Side-chain replacements in a nanobody designed against ribulose-phosphate 3-epimerase

The target is ribulose-phosphate 3-epimerase from Bacteria candidate phyla.

Target sequence: MGMQVIPAINTISFGEAERQIKQAAEFSNWIHIDVVDGVFAPNVTWGAPEELKLLVASGQPLVANFEIHLMVENPEQVLKSWLEAGLPNEALAKAGAKRIIVHLEAMQDPAYILETCKNYEAEAMLAINPETPTDNLMPYLHEFKYCQTLAVSPGLAGQQFQKPVLEKIKFLRQKFPDVKIEVDGGINLETAKLCKDAGADIIVSASYVFGSPDPKGAYEELVKATSD

Starting nanobody sequence, numbered sequentially like the target: EVQLVESGGGLVQPGGSLRLSCAASGFTFFLYGMSWVRQAPGKGLEWVATINHLGNKIDYVDSVKGRFTISRDNAKKSLYLQMNSLRAEDTAVYYCAKGYRGYGEFDYRGQGTLVTVSS

This is the structural model for those sequences.
């Protein structure tokens, strides 16, 4: 099982999000959507579940799995809206929200998140900010089988990778061999390789991919850099 | 089997205090937001207070703010409601509930404990 690379959408407007989502769907089966509410983190991104629902249900069905990264103060309040946004009108459609990422720092009711995601046949992933120690995450990893170590402060794309996150990855890999570890923030060719060597399963990249004049080429370079 | 067992109700004079307890079993307590709800005689259920799974985010119905304190002990799998400055309108059966107010239905309630505030 090789490392997975997921292109990430971190935009202010639906128009730019739609453009990037359609572009990413041409080269990746998974698309990561950053949702920032201006409360959990200082900026606001496009984050309208009803607009994603319309995009997924269009006459040219989008074939992609979405993971929704909720950098929001009350993730439980918006959880169903995002899960429903990923459900097409037809049972056989392959696009949809297949993973929801909530922050430990914002989560109020873990059981509600786990049960609701299970009811929508979606995976629940639990994220921590760079300053949040793995000790705070550990009690939940018997129930949450996916976790994310954010390598930058939540919110803006294009921030510098914080190297101390590599020790979190190594620790979690050793302590929880069956948990999937995602790394988000500051991913380029060098940091992708560092995350792979530390034991990450998934890396997420926004600015390296979409800041390139050739996003598909940039994505493919990340895949190559993390292949054996 | 999920069980919620309320206790600590009784007869108290206006201005008095009571402490309600809820013993939980049959589920992984620390993963759940928890709430207190009450039902006054002849009335529907009213949400009273909610507490998140860590005990650090709390909300109350306006009529009890400053008088009631919700708390939890995850090691003992227990939920509490300290009720001070009790009033006649607080007379109700009080129920412990799984769930954090605002985005889901309350999943389960126990038998309740009766609080009567009367001279």
């Amino acid at each position: 099982m090789g490392m997975q690379v997921i292109p990430a959408i971190n935009t202010i407007s639906f128009g730019e999000a739609e453009r990037q989502i359609k572009q990413a769907a041409e080269f990746s089966n998974w698309i990561h959507i950053d949702v920032v509410d201006g409360v959990f983190a200082p900026n606001v991104t496009w984050g309208a579940p009803e607009e994603l629902k319309l995009l997924v249900a269009s006459g040219q069905p989008l074939v992609a799995n979405f993971e929704i990264h909720l950098m929001v103060e009350n993730p439980e309040q918006v959880l169903k809206s995002w899960l429903e946004a990923g459900l097409p009108n037809e049972a056989l459609a392959k696009a949809g929200a297949k993973r929801i990422i909530v922050h430990l720092e914002a989560m109020q009711d873990p059981a509600y998140i786990l049960e609701t995601c299970k009811n929508y046949e979606a995976e629940a992933m639990l994220a921590i900010n760079p300053e949040t120690p793995t000790d705070n995450l550990m009690p939940y990893l018997h129930e949450f089988k996916y976790c994310q170590t954010l390598a930058v402060s939540p919110g803006l794309a294009g921030q510098q990778f914080q190297k101390p996150v590599l020790e979190k990855i190594k620790f979690l890999r050793q302590k929880f061999p069956d948990v999937k570890i995602e790394v988000d923030g500051g991913i380029n060719l060098e940091t992708a390789k560092l995350c792979k060597d530390a034991g990450a399963d998934i890396i997420v990249s926004a600015s390296y991919v979409f800041g390139s004049p050739d996003p598909k080429g940039a994505y493919e370079e990340l895949v190559k850099a993390t292949s054996d | 089997e999920v069980q919620l067992v309320e206790s600590g109700g009784g007869l108290v004079q206006p201005g008095g205090s009571l402490r309600l307890s809820c013993a939980a079993s049959g589920f992984t307590f620390f993963l759940y937001g928890m709430s207190w709800v009450r039902q006054a005689p002849g009335k529907g259920l009213e949400w009273v207070a909610t507490i998140n799974h860590l005990g650090n985010k709390i909300d109350y119905v306006d009529s009890v703010k400053g008088r009631f304190t919700i708390s939890r002990d995850n090691a003992k799998k227990s939920l509490y409601l300290q009720m001070n400055s009790l009033r006649a309108e607080d007379t109700a059966v009080y129920y412990c509930a799984k769930g954090y107010r605002g985005y889901g239905e309350f999943d389960y309630r126990g038998q309740g404990t009766l609080v009567t505030v009367s001279s």

All structures and outcomes described here come from computation, and none has been measured.

The first variant, L31F/K57G, is classified by prediction as affinity-reducing relative to the starting design, which serves as the baseline. In that design, binder L31 in CDR1 rests against target P110, Y140 and E143 and shares a backbone hydrogen bond with A111. Binder K57 in CDR2 forms a salt bridge with target E73 and touches Q108. The variant cannot be placed reliably on the target, so the cost could come from the bulkier ring, the missing lysine or both.

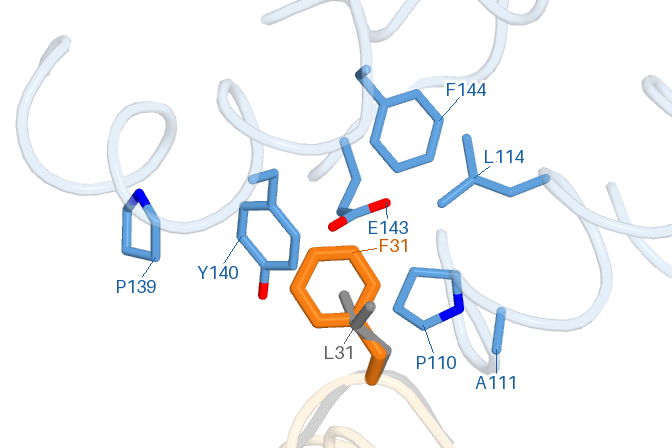
Binder L31F near target P110, A111, Y140 and E143, with the old side chain in gray, the new one in orange and target residues in blue. Each close-up shows one of several predicted models, with close polar atoms joined by dashes; the text goes by what most predictions agree on, which may be fewer bonds.

The verdict on I58T/Y103L is improved predicted binding. Binder Y103 in CDR3 lies against target E76, Q77, D109 and Y112, and the smaller leucine retains E76 and Y112. Position 58 in CDR2 makes no lasting contact as either residue. A better fit of leucine beside target Y112 is plausible, although the contacts alone do not explain the gain. Both replacements enter the baseline.

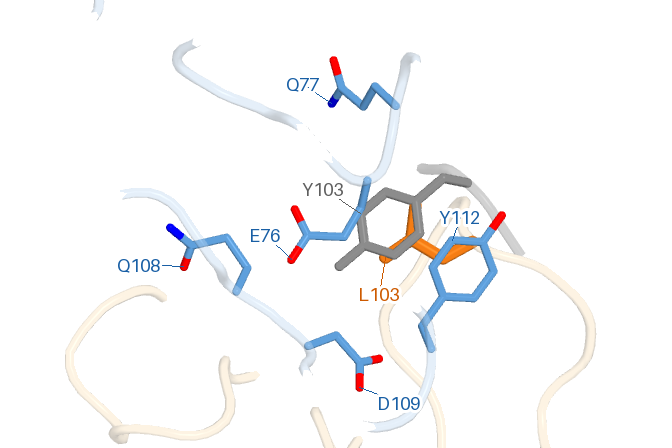
Binder Y103L beside target E76, Q77, D109 and Y112.

In the modelled complex, T28Y/Y32M binds far less favorably than the baseline. Within CDR1, binder T28 has no consistent contact with the target, while Y32 touches target A111 and hydrogen bonds to E115. Methionine lacks the hydroxyl for that bond, and tyrosine adds considerable bulk at position 28. The variant's placement is too uncertain to show whether either change is responsible, and neither is kept.

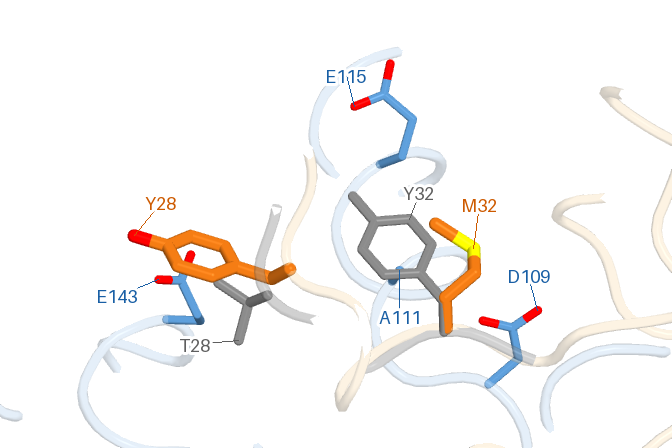
Binder Y32M and T28Y with target D109, A111, E115 and E143.

Compared with the baseline, N52H/L103V ranks much lower for predicted binding. Binder N52 in CDR2 both lies against target Q108 and hydrogen bonds to it, and binder L103 reaches target E76 and Y112. No dependable arrangement emerges for the variant. A histidine ring may fail to reproduce the geometry of the small amide, and valine, which branches close to the backbone, may fit less well than leucine. The baseline stands.

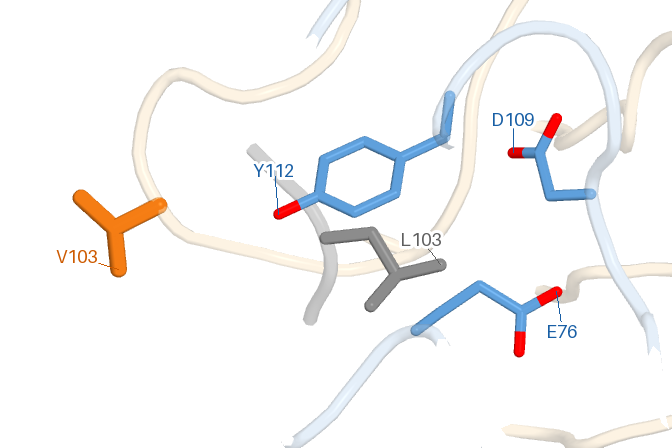
Binder L103V, overlaid on the baseline pose, near target E76, D109 and Y112.

H53F/Y100M receives a computed call of improved binding. Binder H53 in CDR2 sits among target M107, Q108, P110 and Y140. Phenylalanine preserves those contacts and the backbone hydrogen bond with Q108, but gives up a hydrogen bond to Y140. In CDR3, binder M100 covers target Q108 and D109 as the tyrosine does. The methionine, proline and tyrosine surrounding position 53 may suit a nonpolar ring, but the gain belongs to the pair, and both replacements are carried forward.

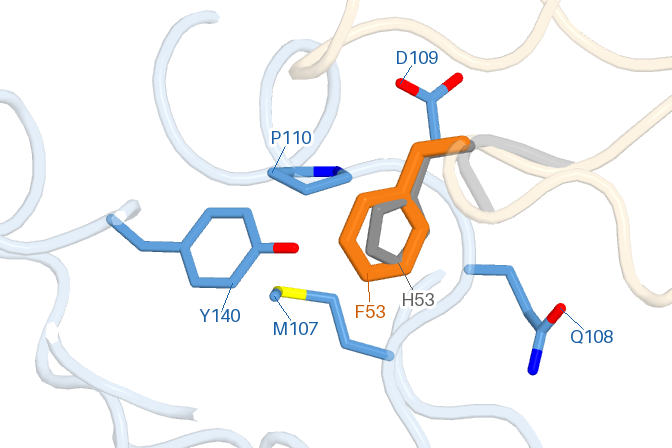
Binder H53F among target M107, Q108, P110 and Y140.

The prediction classifies Y32I/L103V as strongly affinity-reducing. Binder I32 still touches target A111 but loses the tyrosine's hydrogen bond to E115, and binder V103 retains target E76 and Y112. Elsewhere, binder M100 loses its contact with target D109, which suggests a shift in how CDR3 sits. L103V has now appeared in two large predicted losses, making valine suspect without isolating its effect. The variant is set aside.

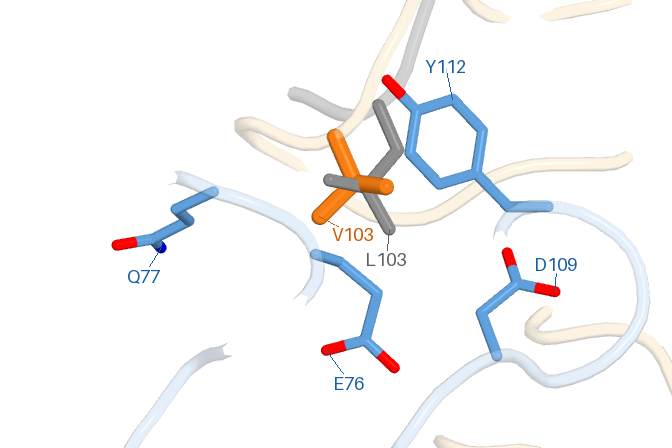
Binder L103V beside target E76, Q77, D109 and Y112.

For F30I/Y32A, the computed verdict is improved binding. Binder F30 in CDR1 leans on target Y140, whereas I30 has no persistent partner. Binder A32 only grazes target D109 and A111, and the hydrogen bond from Y32 to E115 disappears. However, binder K98 in CDR3 now forms a salt bridge with target E115, and binder L31 gains packing against target A111. Removing the tyrosine ring may give these residues access to its former partners. The Y32 hydrogen bond is evidently dispensable in this setting, so its loss alone is an incomplete explanation for the M32 and I32 variants. Both replacements join the baseline.

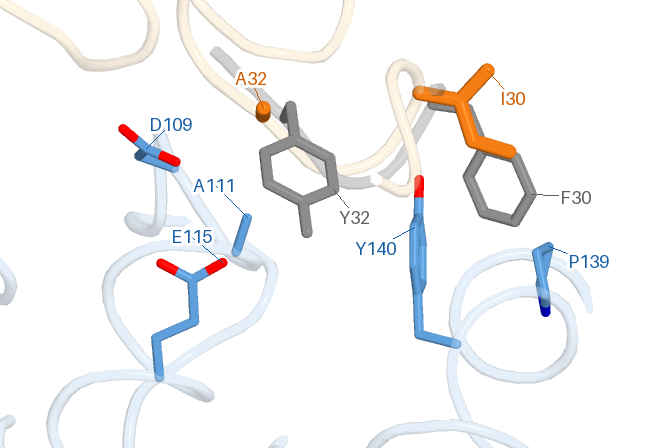
Binder Y32A and F30I with target D109, A111, E115, P139 and Y140.

Modelled with the target, L31Y/G33Y binds far less favorably than the baseline. Binder L31 contacts target P110, A111, Y140 and E143, while the backbones of binder L31 and G33 hydrogen bond to target A111 and D109, respectively. The variant has no well-defined binding position. Backbone hydrogen bonds require a close approach, which two added aromatic rings in CDR1 could obstruct. Neither replacement is retained.

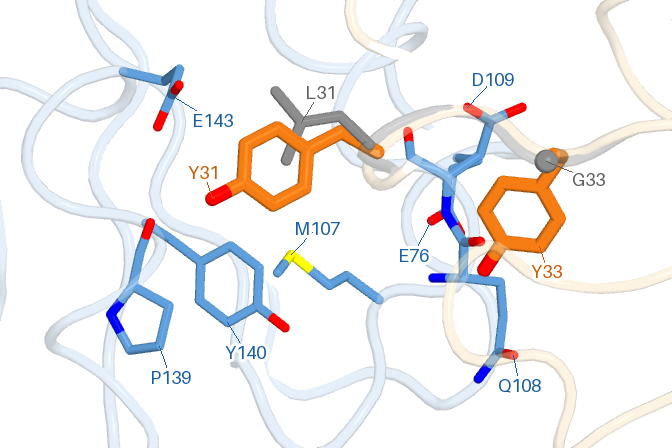
Binder L31Y and G33Y, overlaid on the baseline pose, near target Q108, D109, Y140 and E143.

Against the same baseline, L31K/G99Y ranks far lower for predicted binding. Lysine puts a charge where binder L31 meets the largely nonpolar surfaces of target P110, A111 and Y140, although E143 is also nearby. Binder G99 in CDR3 just brushes target D109 and may have little room for a ring. Both explanations are tentative because the modelled complex is unreliable, and the variant is dropped.

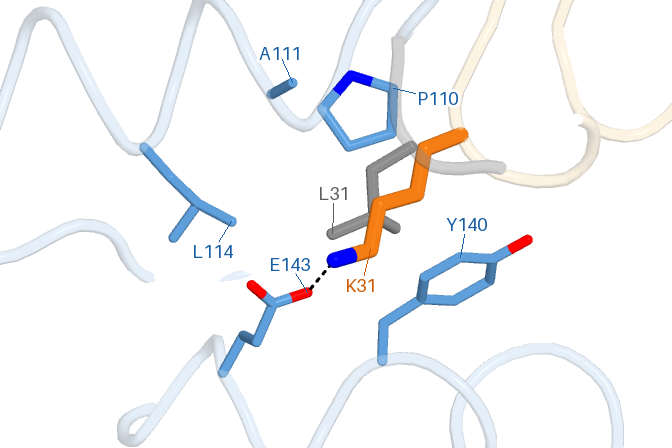
Binder L31K among target P110, A111, L114, Y140 and E143.

The computed call on F53G/L103H is greatly weakened binding. Glycine removes the ring with which binder F53 meets target M107, Q108, P110 and Y140, and it makes the backbone more flexible. Histidine introduces a polar ring where binder L103 now contacts target E76, Q77 and Y112. Lost nonpolar packing is a reasonable inference, though there is no trustworthy structure of the variant complex to confirm it. The baseline is unchanged.

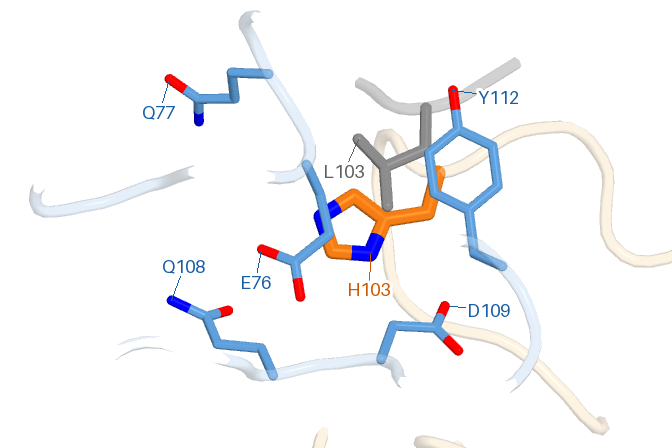
Binder L103H beside target E76, Q77, D109 and Y112.

F53Y/L54N is classified by prediction as roughly affinity-neutral. Binder Y53 keeps the phenylalanine's contacts with target M107, Q108, P110 and Y140, including the backbone hydrogen bond with Q108. Its CDR2 neighbor L54 only skims target Y140, and N54 makes no sustained contact. The site appears to accept either aromatic ring, with position 54 lying at its margin. With no clear gain, the baseline keeps F53 and L54.

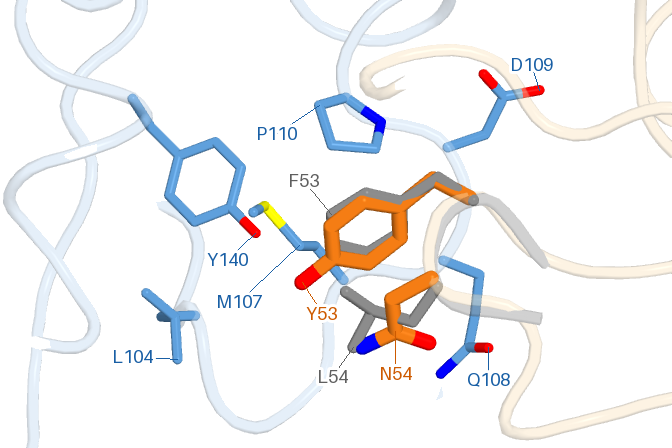
Binder F53Y and L54N with target M107, Q108, P110 and Y140.

The verdict on F53I/G99N is sharply reduced predicted binding. Isoleucine is nonpolar, but it lacks the flat face that binder F53 offers the site around target P110 and Y140. Asparagine adds a side chain where binder G99 passes close to target D109. Either change in shape could disturb the fit, and the model does not settle on a bound arrangement that would distinguish them. Neither is adopted.

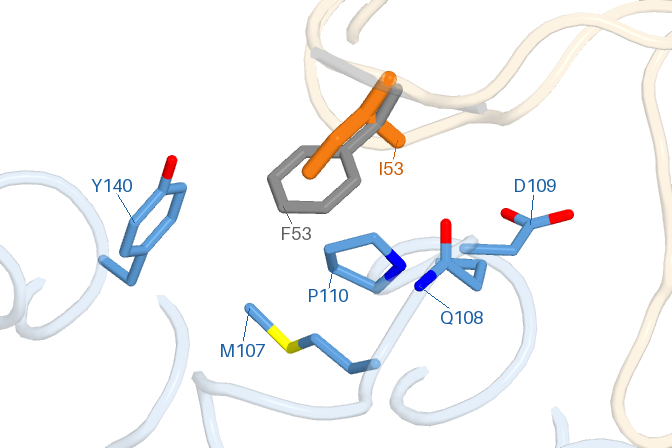
Binder F53I, overlaid on the baseline pose, among target M107, Q108, P110 and Y140.

In the computed complex, L54D/G99E binds much less favorably than the baseline. Binder L54 and G99 make only glancing contacts, with target Y140 and D109 respectively, so little direct packing is at stake. The variant's position is uncertain, but it brings two negative charges toward a target surface that already carries E76, D109, E115 and E143. Repulsion may contribute. So may crowding or lost flexibility at position 99, which would also fit the results with uncharged tyrosine and asparagine. The baseline stays in place.

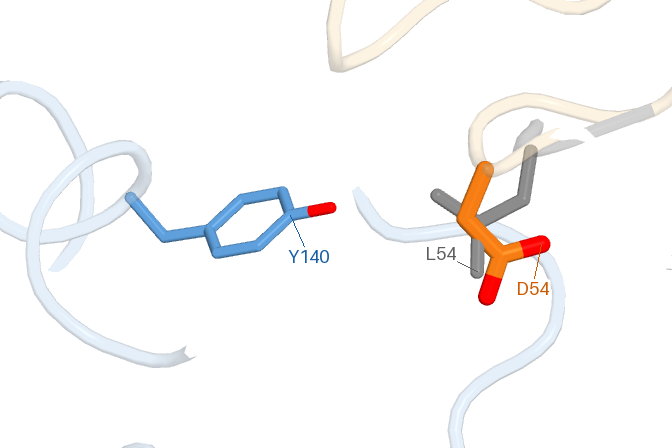
Binder L54D beside target Y140.

Set against the baseline, N52F/L103E ranks far lower for predicted binding. The phenylalanine side chain cannot hydrogen bond to target Q108 in place of binder N52 and, like histidine, may be too large. Glutamate puts a carboxylate where binder L103 meets target E76, Q77 and Y112, probably an unfavorable choice so near E76. No reliable placement is available to test either idea, and the pair is discarded.

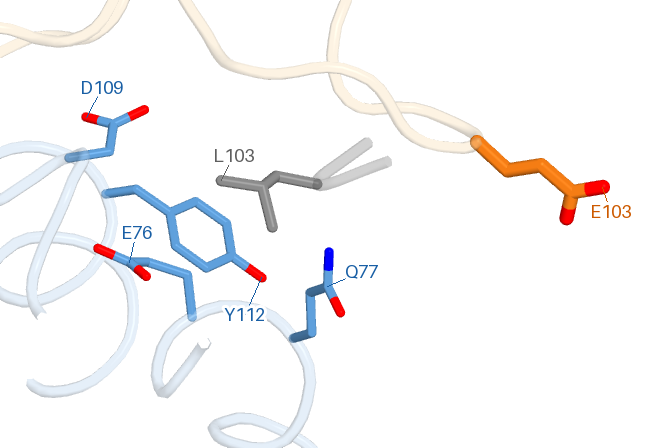
Binder L103E, overlaid on the baseline pose, near target E76, Q77, D109 and Y112.

F53N/K98N receives a computed call of greatly weakened binding. Binder N53 keeps the backbone hydrogen bond with target Q108 and the contact with P110, and it adds a hydrogen bond to Y140, but the ring's packing against M107, Q108 and Y140 is gone. Binder N98 loses the lysine's salt bridge with target E115. Elsewhere, binder N52 loses its hydrogen bond to target Q108, while binder K57 comes into contact with that residue. The new interactions apparently fail to offset these combined losses, and the variant is not kept.

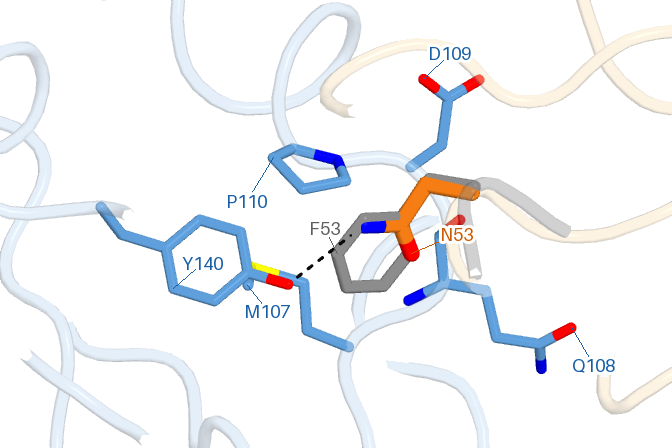
Binder F53N among target M107, Q108, P110 and Y140.

The best design overall is F30I/Y32A/H53F/I58T/Y100M/Y103L. It is predicted to bind far more favorably than the starting nanobody, and its interface is modelled with confidence.

Final sequence: EVQLVESGGGLVQPGGSLRLSCAASGFTFILAGMSWVRQAPGKGLEWVATINFLGNKTDYVDSVKGRFTISRDNAKKSLYLQMNSLRAEDTAVYYCAKGMRGLGEFDYRGQGTLVTVSS

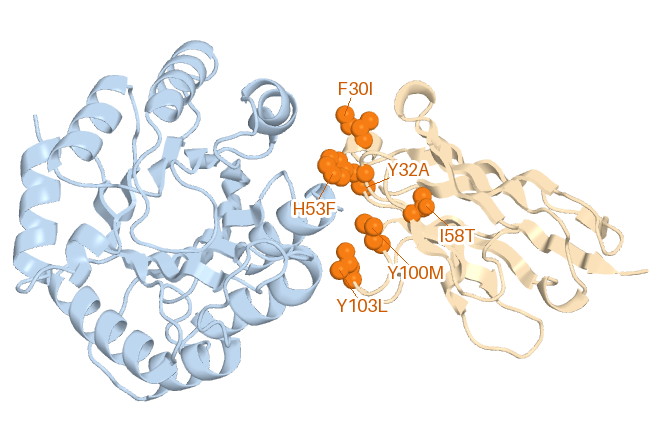
The whole final complex, with the target in pale blue, the binder in pale orange and the side chains that differ from the start as orange spheres.

The predictions favor a binder that holds the target's M107–D109 loop and the neighboring helices through close backbone contact and mostly nonpolar side chains. In CDR1, they favor leucine at 31 against target P110, A111, Y140 and E143, and glycine at 33 with its backbone bonded to D109. Alanine at 32, tested together with isoleucine at 30, appears to leave room for binder K98 to pair with target E115. In CDR2, they favor asparagine at 52 to hydrogen bond with target Q108, and a flat ring at 53, phenylalanine or tyrosine, against M107, Q108, P110 and Y140. In CDR3, the preferred combination is lysine at 98, glycine at 99, methionine at 100 over target Q108 and D109, and leucine at 103 against E76, Q77 and Y112.

The predictions disfavor variants with an aromatic residue or lysine at binder position 31, methionine or isoleucine at 32, a ring at 33 or 52, no ring at 53, asparagine at 98, a sizeable side chain at 99, or valine or histidine at 103. Added negative charge near this acidic surface also fares poorly. Because every variant carries two replacements, these preferences are inferred from pairs, and they are best supported at positions 31, 53, 99 and 103, where several variants agree.